Researcher: The target is anaerobic ribonucleoside-triphosphate reductase-activating protein.

Target sequence: MNYAEIKKFDIANAPKVCCTIFFSGCTHNCKGCFNKEVQNFNYGKEFSNEVMNYFISKASHKQIKNICILGGEPFQQEIDIMINFLERLKIEVKKPIWVWTGYLYEELLKDRNKNRLLKYIDVLIDGRFELDKKDLNLRFRGSSNQRIIDVQKSLKQNKIIEFLY

Starting minibinder: PSYIPLSYDQYKEALKLFKKELKNFKQDLKDNPDDVSDFEKEVLKDFKQSVKDFKQEFKDWIKENL

The predicted pose of the binder on its target:
Amino acid sequence: MNYAEIKKFDIANAPKVCCTIFFSGCTHNCKGCFNKEVQNFNYGKEFSNEVMNYFISKASHKQIKNICILGGEPFQQEIDIMINFLERLKIEVKKPIWVWTGYLYEELLKDRNKNRLLKYIDVLIDGRFELDKKDLNLRFRGSSNQRIIDVQKSLKQNKIIEFLY
Amino acid sequence: PSYIPLSYDQYKEALKLFKKELKNFKQDLKDNPDDVSDFEKEVLKDFKQSVKDFKQEFKDWIKENL
Repeated sequence: MNYAEIKKFDIANAPKVCCTIFFSGCTHNCKGCFNKEVQNFNYGKEFSNEVMNYFISKASHKQIKNICILGGEPFQQEIDIMINFLERLKIEVKKPIWVWTGYLYEELLKDRNKNRLLKYIDVLIDGRFELDKKDLNLRFRGSSNQRIIDVQKSLKQNKIIEFLY
Repeated sequence: PSYIPLSYDQYKEALKLFKKELKNFKQDLKDNPDDVSDFEKEVLKDFKQSVKDFKQEFKDWIKENL
């Protein structure tokens, strides 16, 4: 699996300074997608163990408050590699993990493999970008159909709980 | 480029916050000079570059959208 970019210090995606990775590859094919090049799974560079160690080292710095995982589609990456990465982030970095997905939370719950990632995620921005619902006044999302979900509270309470920011 | 589309006001607010956090980091290093290693100098360089890159992103966005 490949990544398109690592932003060692990023402010655009979360309420605080974050360390951000953009994975490559997405099959959602959203109309008006902002990251068309990143839809290609062969775009960018290999997400090797050396790159994973590099990201963890940069994410561990005191000035980093959040971890942001975007790209194409994080839930379409190699599942066992993603599990290892998220687990290392929880153990070694211990900062809130924010993930953006074109899937709905309900779809992820029903998918036997994708569901396995949810226990590592603190905040999920879910739903496909919908050009006809585009609203630049929204925070952390591009269109009004997308939701900001407190994943761990939602799993515990077995219903969608909005993340309060 | 940002995955999340930003408005003009969101770019301004984000840039303001980014510059504030860089200033706070510079002040922290100044207040704790014994903690300033080669690693911390590299991190400061990276943070400065990230602010510069975001300023350029905003500038490019203005040219394309305004």

Modeller: Every structure and binding effect we discuss is computed, not measured.

Researcher: What do histidine in place of the binder's Pro1 and leucine in place of Ile4 do to the complex's strength?

Modeller: Nothing notable is predicted, so the starting design remains the incumbent. His1 finds no lasting contact. Ile4 lies against target Asn13, Leu70, Trp100, Phe140 and Arg141, whereas leucine only grazes Arg141. The contacts don't explain why that loss is tolerated.

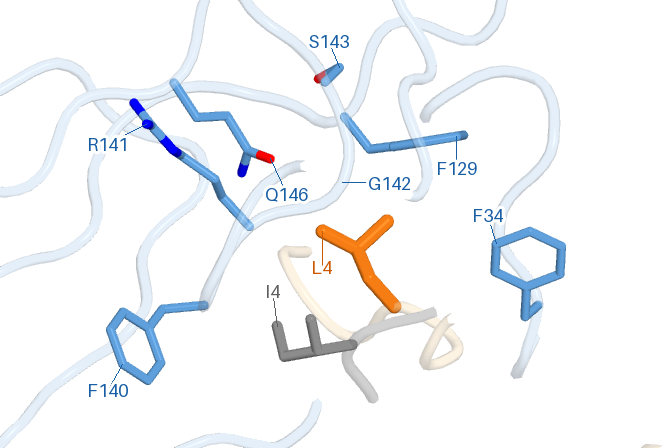
Leucine (new, orange) in place of Ile4 (old, gray), with target Phe140 and Arg141 (blue). The close-ups each come from a single predicted structure, whose polar contacts are dashed; the description keeps to bonds found in a majority of the models.

Researcher: Does histidine in place of Ser2 make a better binder?

Modeller: No, it is predicted to be on par, so serine stays. Serine brushes target Lys7 and Ala12; histidine rests on Phe22 and Val38 without evident benefit.

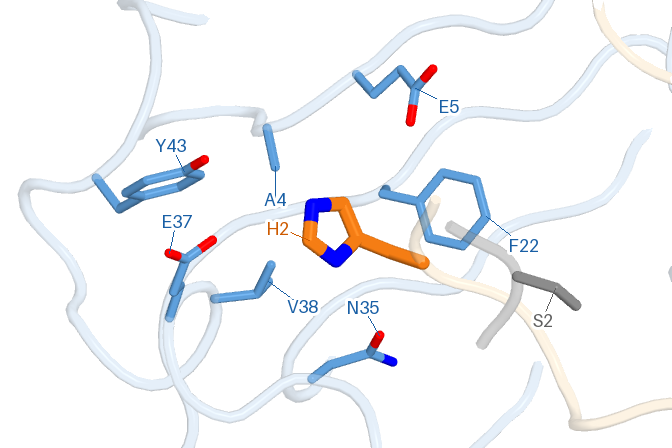
Histidine in place of Ser2, with target Phe22 and Val38.

Researcher: Which way does affinity shift with tyrosine in place of Pro1 and valine in place of Ser7?

Modeller: Downward, in the prediction. Tyr1 reaches target Trp100 and Val7 keeps serine's contact with Leu136, but binder Pro5 leaves target Gly142. Either mutation could be responsible.

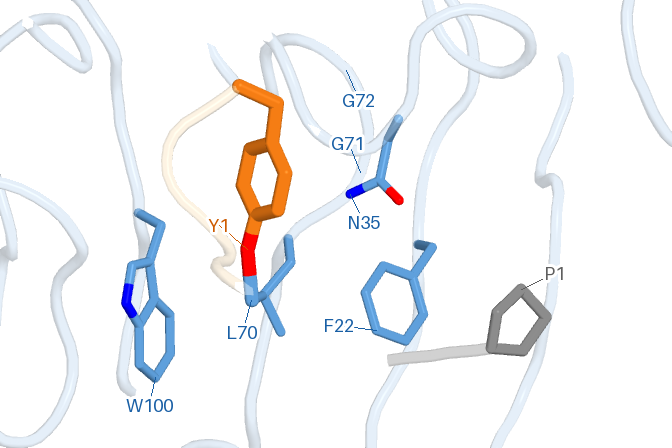
Tyrosine in place of Pro1, with target Phe22 and Trp100, the old binder overlaid on the new pose.

Researcher: Characterise binding with leucine in place of Pro1 and arginine in place of Phe25.

Modeller: Predicted binding is impaired. Leu1 gains backbone hydrogen bonds to target Glu5 and Lys7. However, Phe25 covers target His61 and Gln63, while arginine leaves His61 and sits beside Lys62, where repulsion between positive charges may outweigh that gain.

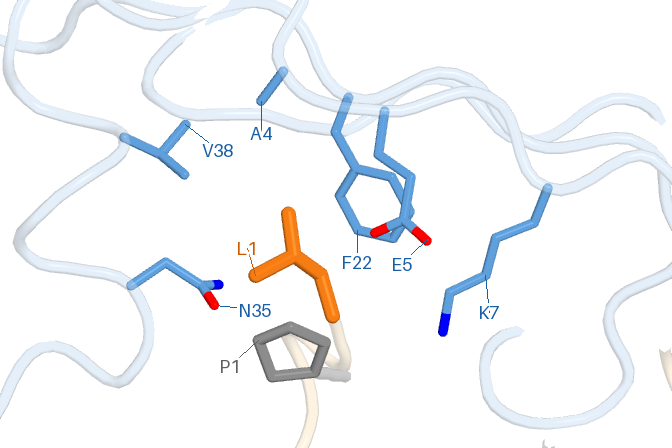
Leucine in place of Pro1, with target Glu5, Lys7 and Phe22.

Researcher: With valine in place of Ser2 and alanine in place of Phe18, does the candidate bind more or less avidly?

Modeller: Far less avidly, as modelled. Val2 meets target Phe22, but Ala18 keeps only target Ile11, losing Phe9. Binder Leu17 and Phe47 also lose contacts. Removing the large ring probably hollows out the interface, though that mutation isn't isolated.

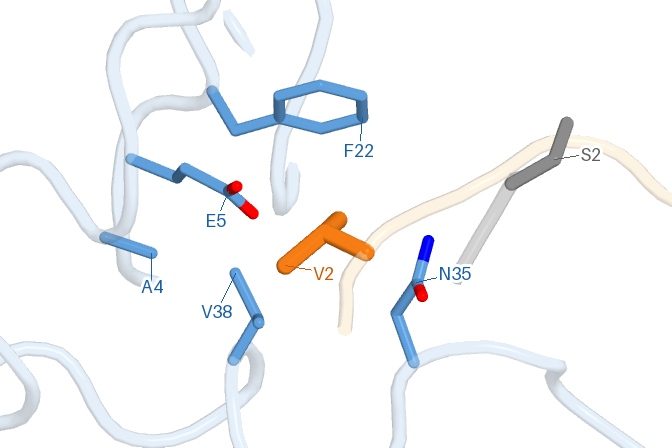
Valine in place of Ser2, with target Phe22 and Val38, the old binder overlaid on the new pose.

Researcher: Is binding tighter with arginine in place of Leu17 and leucine in place of Glu40?

Modeller: No, it is predicted to be much looser. In the incumbent, Leu17 touches target Ile11 and Glu40 hydrogen-bonds to target His61. Both mutations remove chemistry suited to those roles, but this candidate cannot be placed reliably, leaving the cause uncertain.

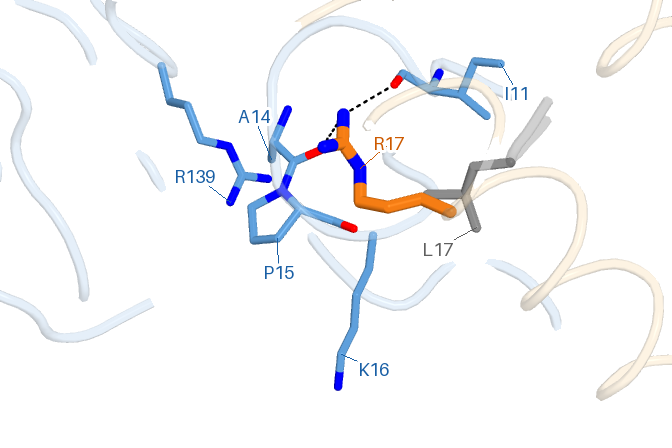
Arginine in place of Leu17, with target Ile11, Lys16 and Arg139.

Researcher: What does valine in place of Ile4 do to the complex?

Modeller: It strengthens it in the prediction, and this candidate becomes the incumbent. Valine gives up target Leu70, keeps Asn13, Trp100, Phe140 and Arg141, and adds a backbone hydrogen bond to Asn13. Being smaller than isoleucine or leucine may let its backbone settle closer.

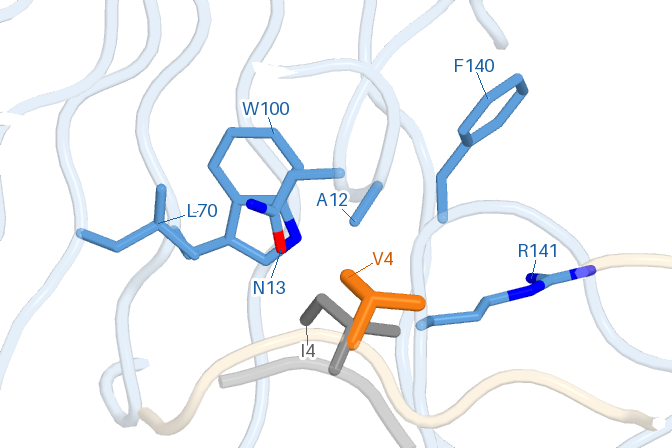
Valine in place of Ile4, with target Asn13, Trp100 and Phe140.

Researcher: Do aspartate in place of Tyr3 and glutamate in place of Asp28 make a better binder?

Modeller: Yes, by prediction, and both carry forward. Tyr3 leans on target Phe22 and Phe34; aspartate instead forms a salt bridge with Lys7 and a hydrogen bond with Asn13, despite the target's negative Asp10 nearby. Glu28 preserves the salt bridge to target Lys62. The mutations arrive together, so neither earns sole credit.

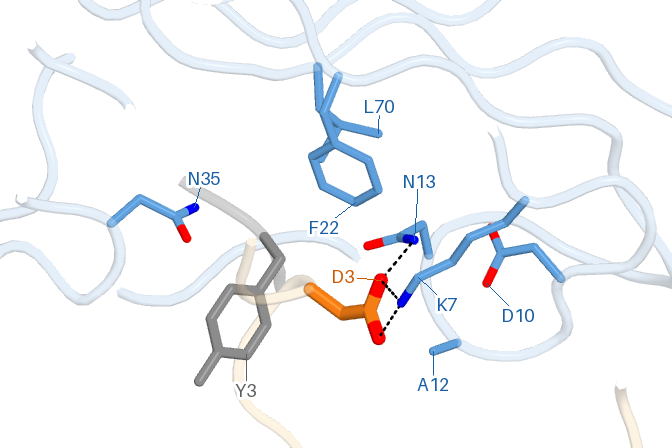
Aspartate in place of Tyr3, with target Lys7, Asp10 and Asn13.

Researcher: In which direction does alanine in place of Val43 move affinity?

Modeller: Computed affinity rises, giving a new incumbent. In the second helix, alanine keeps target His61 and releases Phe9, while binder Ser50 gains a hydrogen bond to that phenylalanine's backbone. A smaller side chain may let the helix seat better.

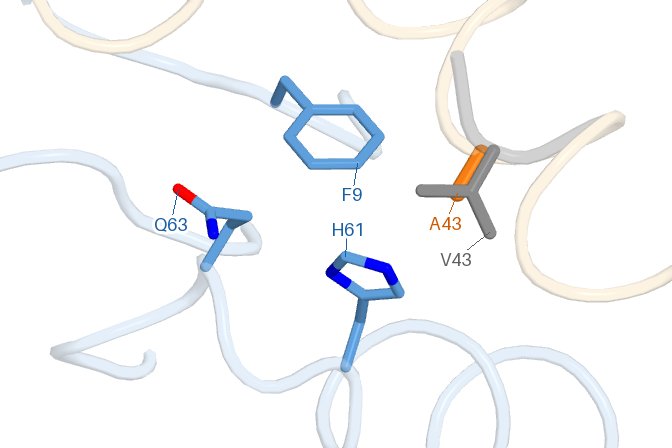
Alanine in place of Val43, with target Phe9, His61 and Gln63.

Researcher: How does binding fare with methionine in place of Glu21?

Modeller: It is severely impaired in the prediction. Both side chains touch target Val17, but binder Phe47 loses that residue, and binder Ser2 and Phe18 also shed contacts, despite gains at Glu40 and Asp46. These scattered changes don't readily explain so large a drop.

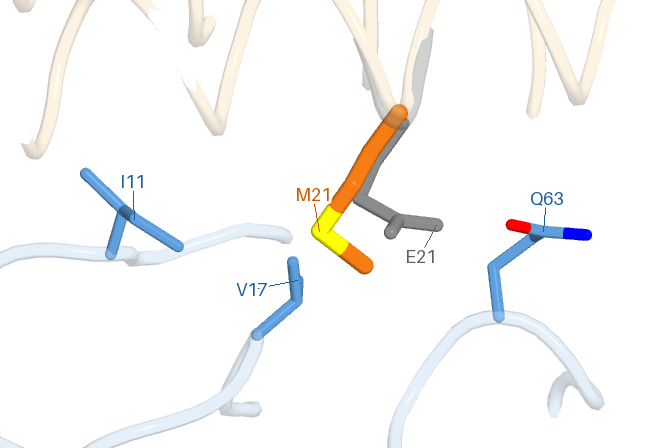
Methionine in place of Glu21, with target Ile11, Val17 and Gln63.

Researcher: Is binding more or less avid with lysine in place of Asp3?

Modeller: Less avid, as computed. The salt bridge to target Lys7 and hydrogen bond to Asn13 disappear, and lysine merely skims the surface. A positive charge probably fits poorly near Lys7.

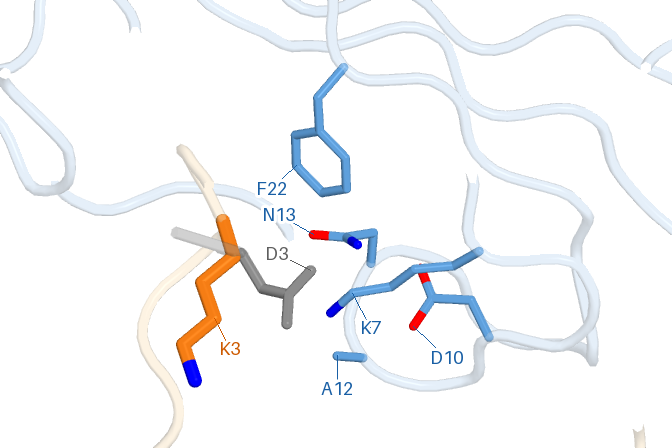
Lysine in place of Asp3, with target Lys7, Asp10 and Asn13.

Researcher: With threonine in place of Asp3 and isoleucine in place of Phe47, does the candidate bind more tightly?

Modeller: No, far less tightly, by prediction. Thr3 touches target Leu70 but lacks aspartate's polar links. Phe47 spans target Phe9, Val17 and Gln63, while isoleucine reaches only Phe9. Both losses may matter.

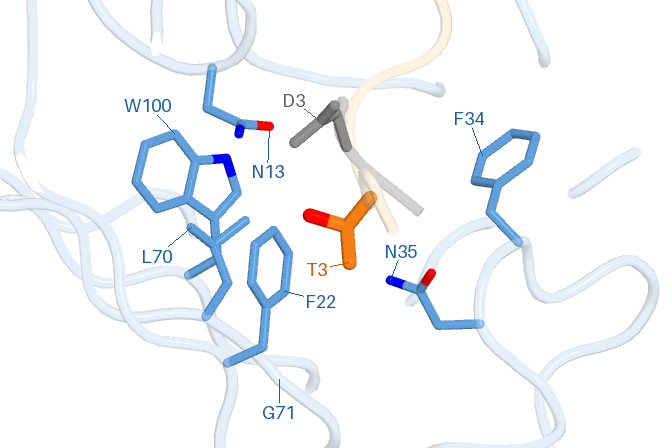
Threonine in place of Asp3, with target Asn13, Phe22 and Leu70.

Researcher: What does asparagine in place of Asp46 do to the complex's strength?

Modeller: It greatly weakens the modelled complex. Asp46, in the second helix, lies against target Lys8 and Phe9 and forms a salt bridge with the lysine. Asparagine is similarly sized but neutral, suggesting the charge matters, though there is no dependable structure to confirm it.

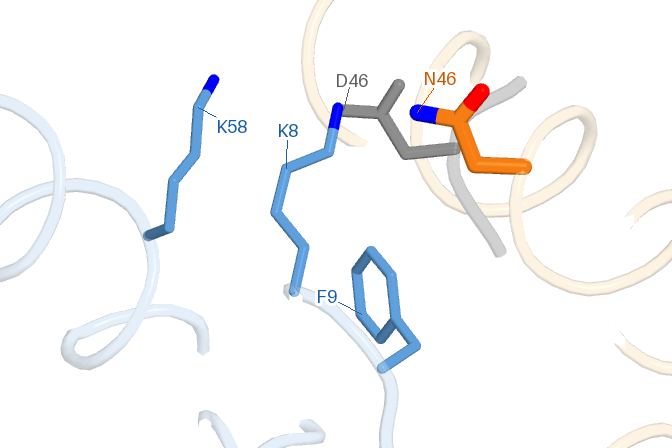
Asparagine in place of Asp46, with target Lys8, Phe9 and Lys58.

Researcher: Is the candidate with tyrosine in place of Phe39 a better binder?

Modeller: No, it is predicted to match the incumbent, which stays. Tyrosine keeps the contact with target His61 and adds hydrogen bonds to the backbone of Ser57 and His61. These may only repay the cost of taking its hydroxyl out of water.

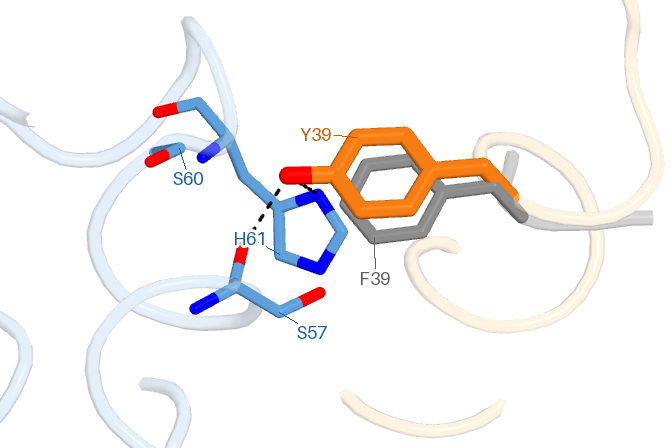
Tyrosine in place of Phe39, with target Ser57 and His61.

Researcher: Where does affinity go with tyrosine in place of Asp3 and lysine in place of Val4?

Modeller: It is expected to drop. Tyr3 hydrogen-bonds to target Lys7 but cannot form the salt bridge. Lys4 bonds to the target backbone at Leu136 and Leu138, giving up Trp100 and the backbone bond to Asn13. Binder Pro1 and Pro5 lose contacts too, suggesting the pair unsettles the loop.

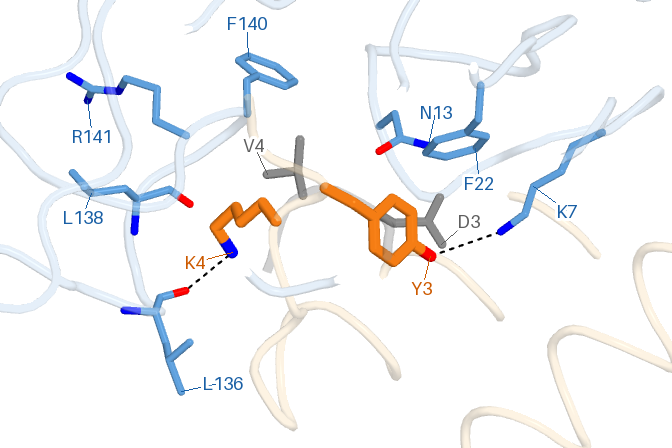
Tyrosine in place of Asp3 and lysine in place of Val4, with target Lys7, Leu136 and Leu138.

Researcher: Characterise binding with glutamate in place of Phe18.

Modeller: Predicted binding is greatly impaired. From the first helix, the incumbent's ring covers target Phe9, Asp10, Ile11 and Val17. A carboxylate probably suits neither the hydrophobic residues nor the acidic one, although this candidate's placement is too uncertain to tell.

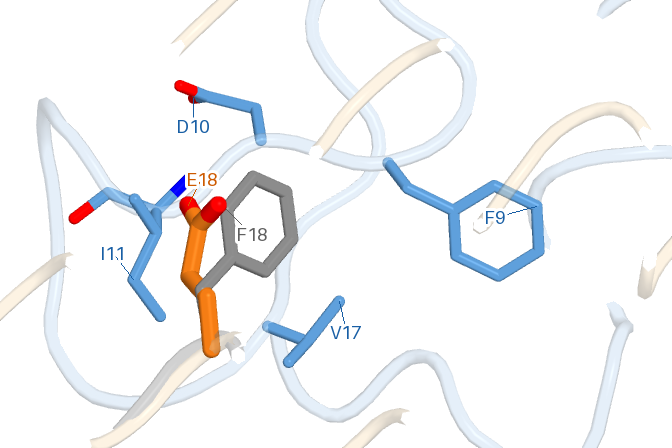
Glutamate in place of Phe18, overlaid on the earlier design's pose, with target Phe9, Asp10, Ile11 and Val17.

Researcher: Does methionine in place of Phe18 give more or less avid binding?

Modeller: Much less avid, as modelled. Methionine retains target Phe9 and Ile11 but misses Asp10 and Val17. Binder Ser2 and Ser50 lose hydrogen bonds, and new salt bridges elsewhere don't compensate. Hydrophobicity alone seems insufficient without the broad, flat ring.

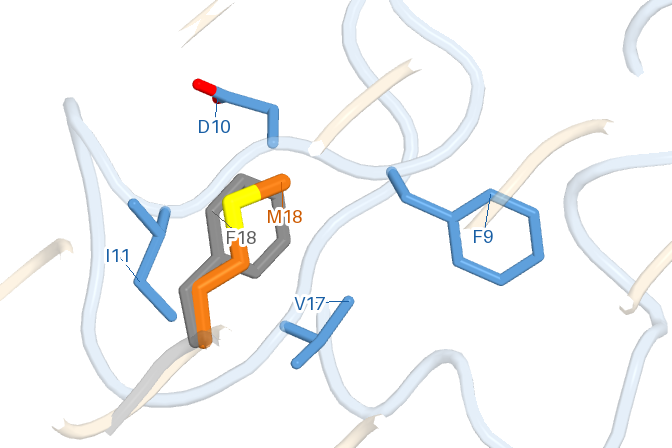
Methionine in place of Phe18, with target Phe9, Asp10, Ile11 and Val17.

Researcher: Which design is best overall?

Modeller: The incumbent carrying Asp3, Val4, Glu28 and Ala43. It is predicted to bind far better than the starting design, with a confidently modelled interface.

Its sequence: PSDVPLSYDQYKEALKLFKKELKNFKQELKDNPDDVSDFEKEALKDFKQSVKDFKQEFKDWIKENL

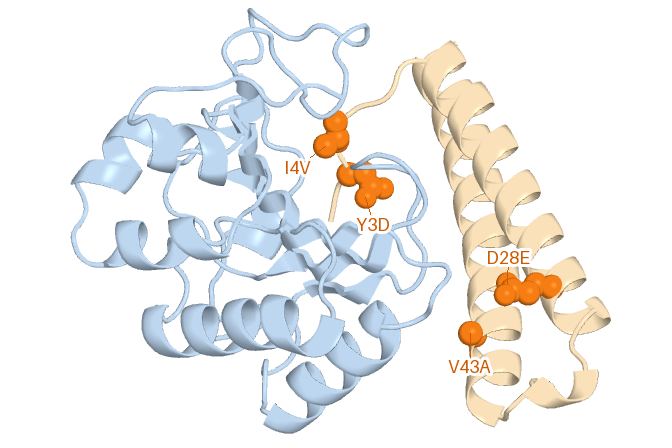
The whole final complex, target pale blue and binder pale orange, with side chains that differ from the start as orange spheres.

Researcher: What does this target want from a binder?

Modeller: The predictions favor hydrophobic cover over target Phe9, Ile11 and Val17, most clearly from an aromatic ring at binder position 18. Binder Leu17 and Phe47 share that patch, and Phe25 and Glu40 meet target His61, though these four change only in paired mutations.

They also favor aspartates at binder positions 3 and 46, facing target Lys7 and Lys8, and compact side chains at 4 and 43: valine by target Trp100 and Phe140, alanine by His61. They argue against removing those negative charges, losing the ring at 18, putting methionine at 21 and, more tentatively, placing a positive charge beside target Lys62. Extra contacts alone, as at binder positions 2 and 39, bring no predicted gain.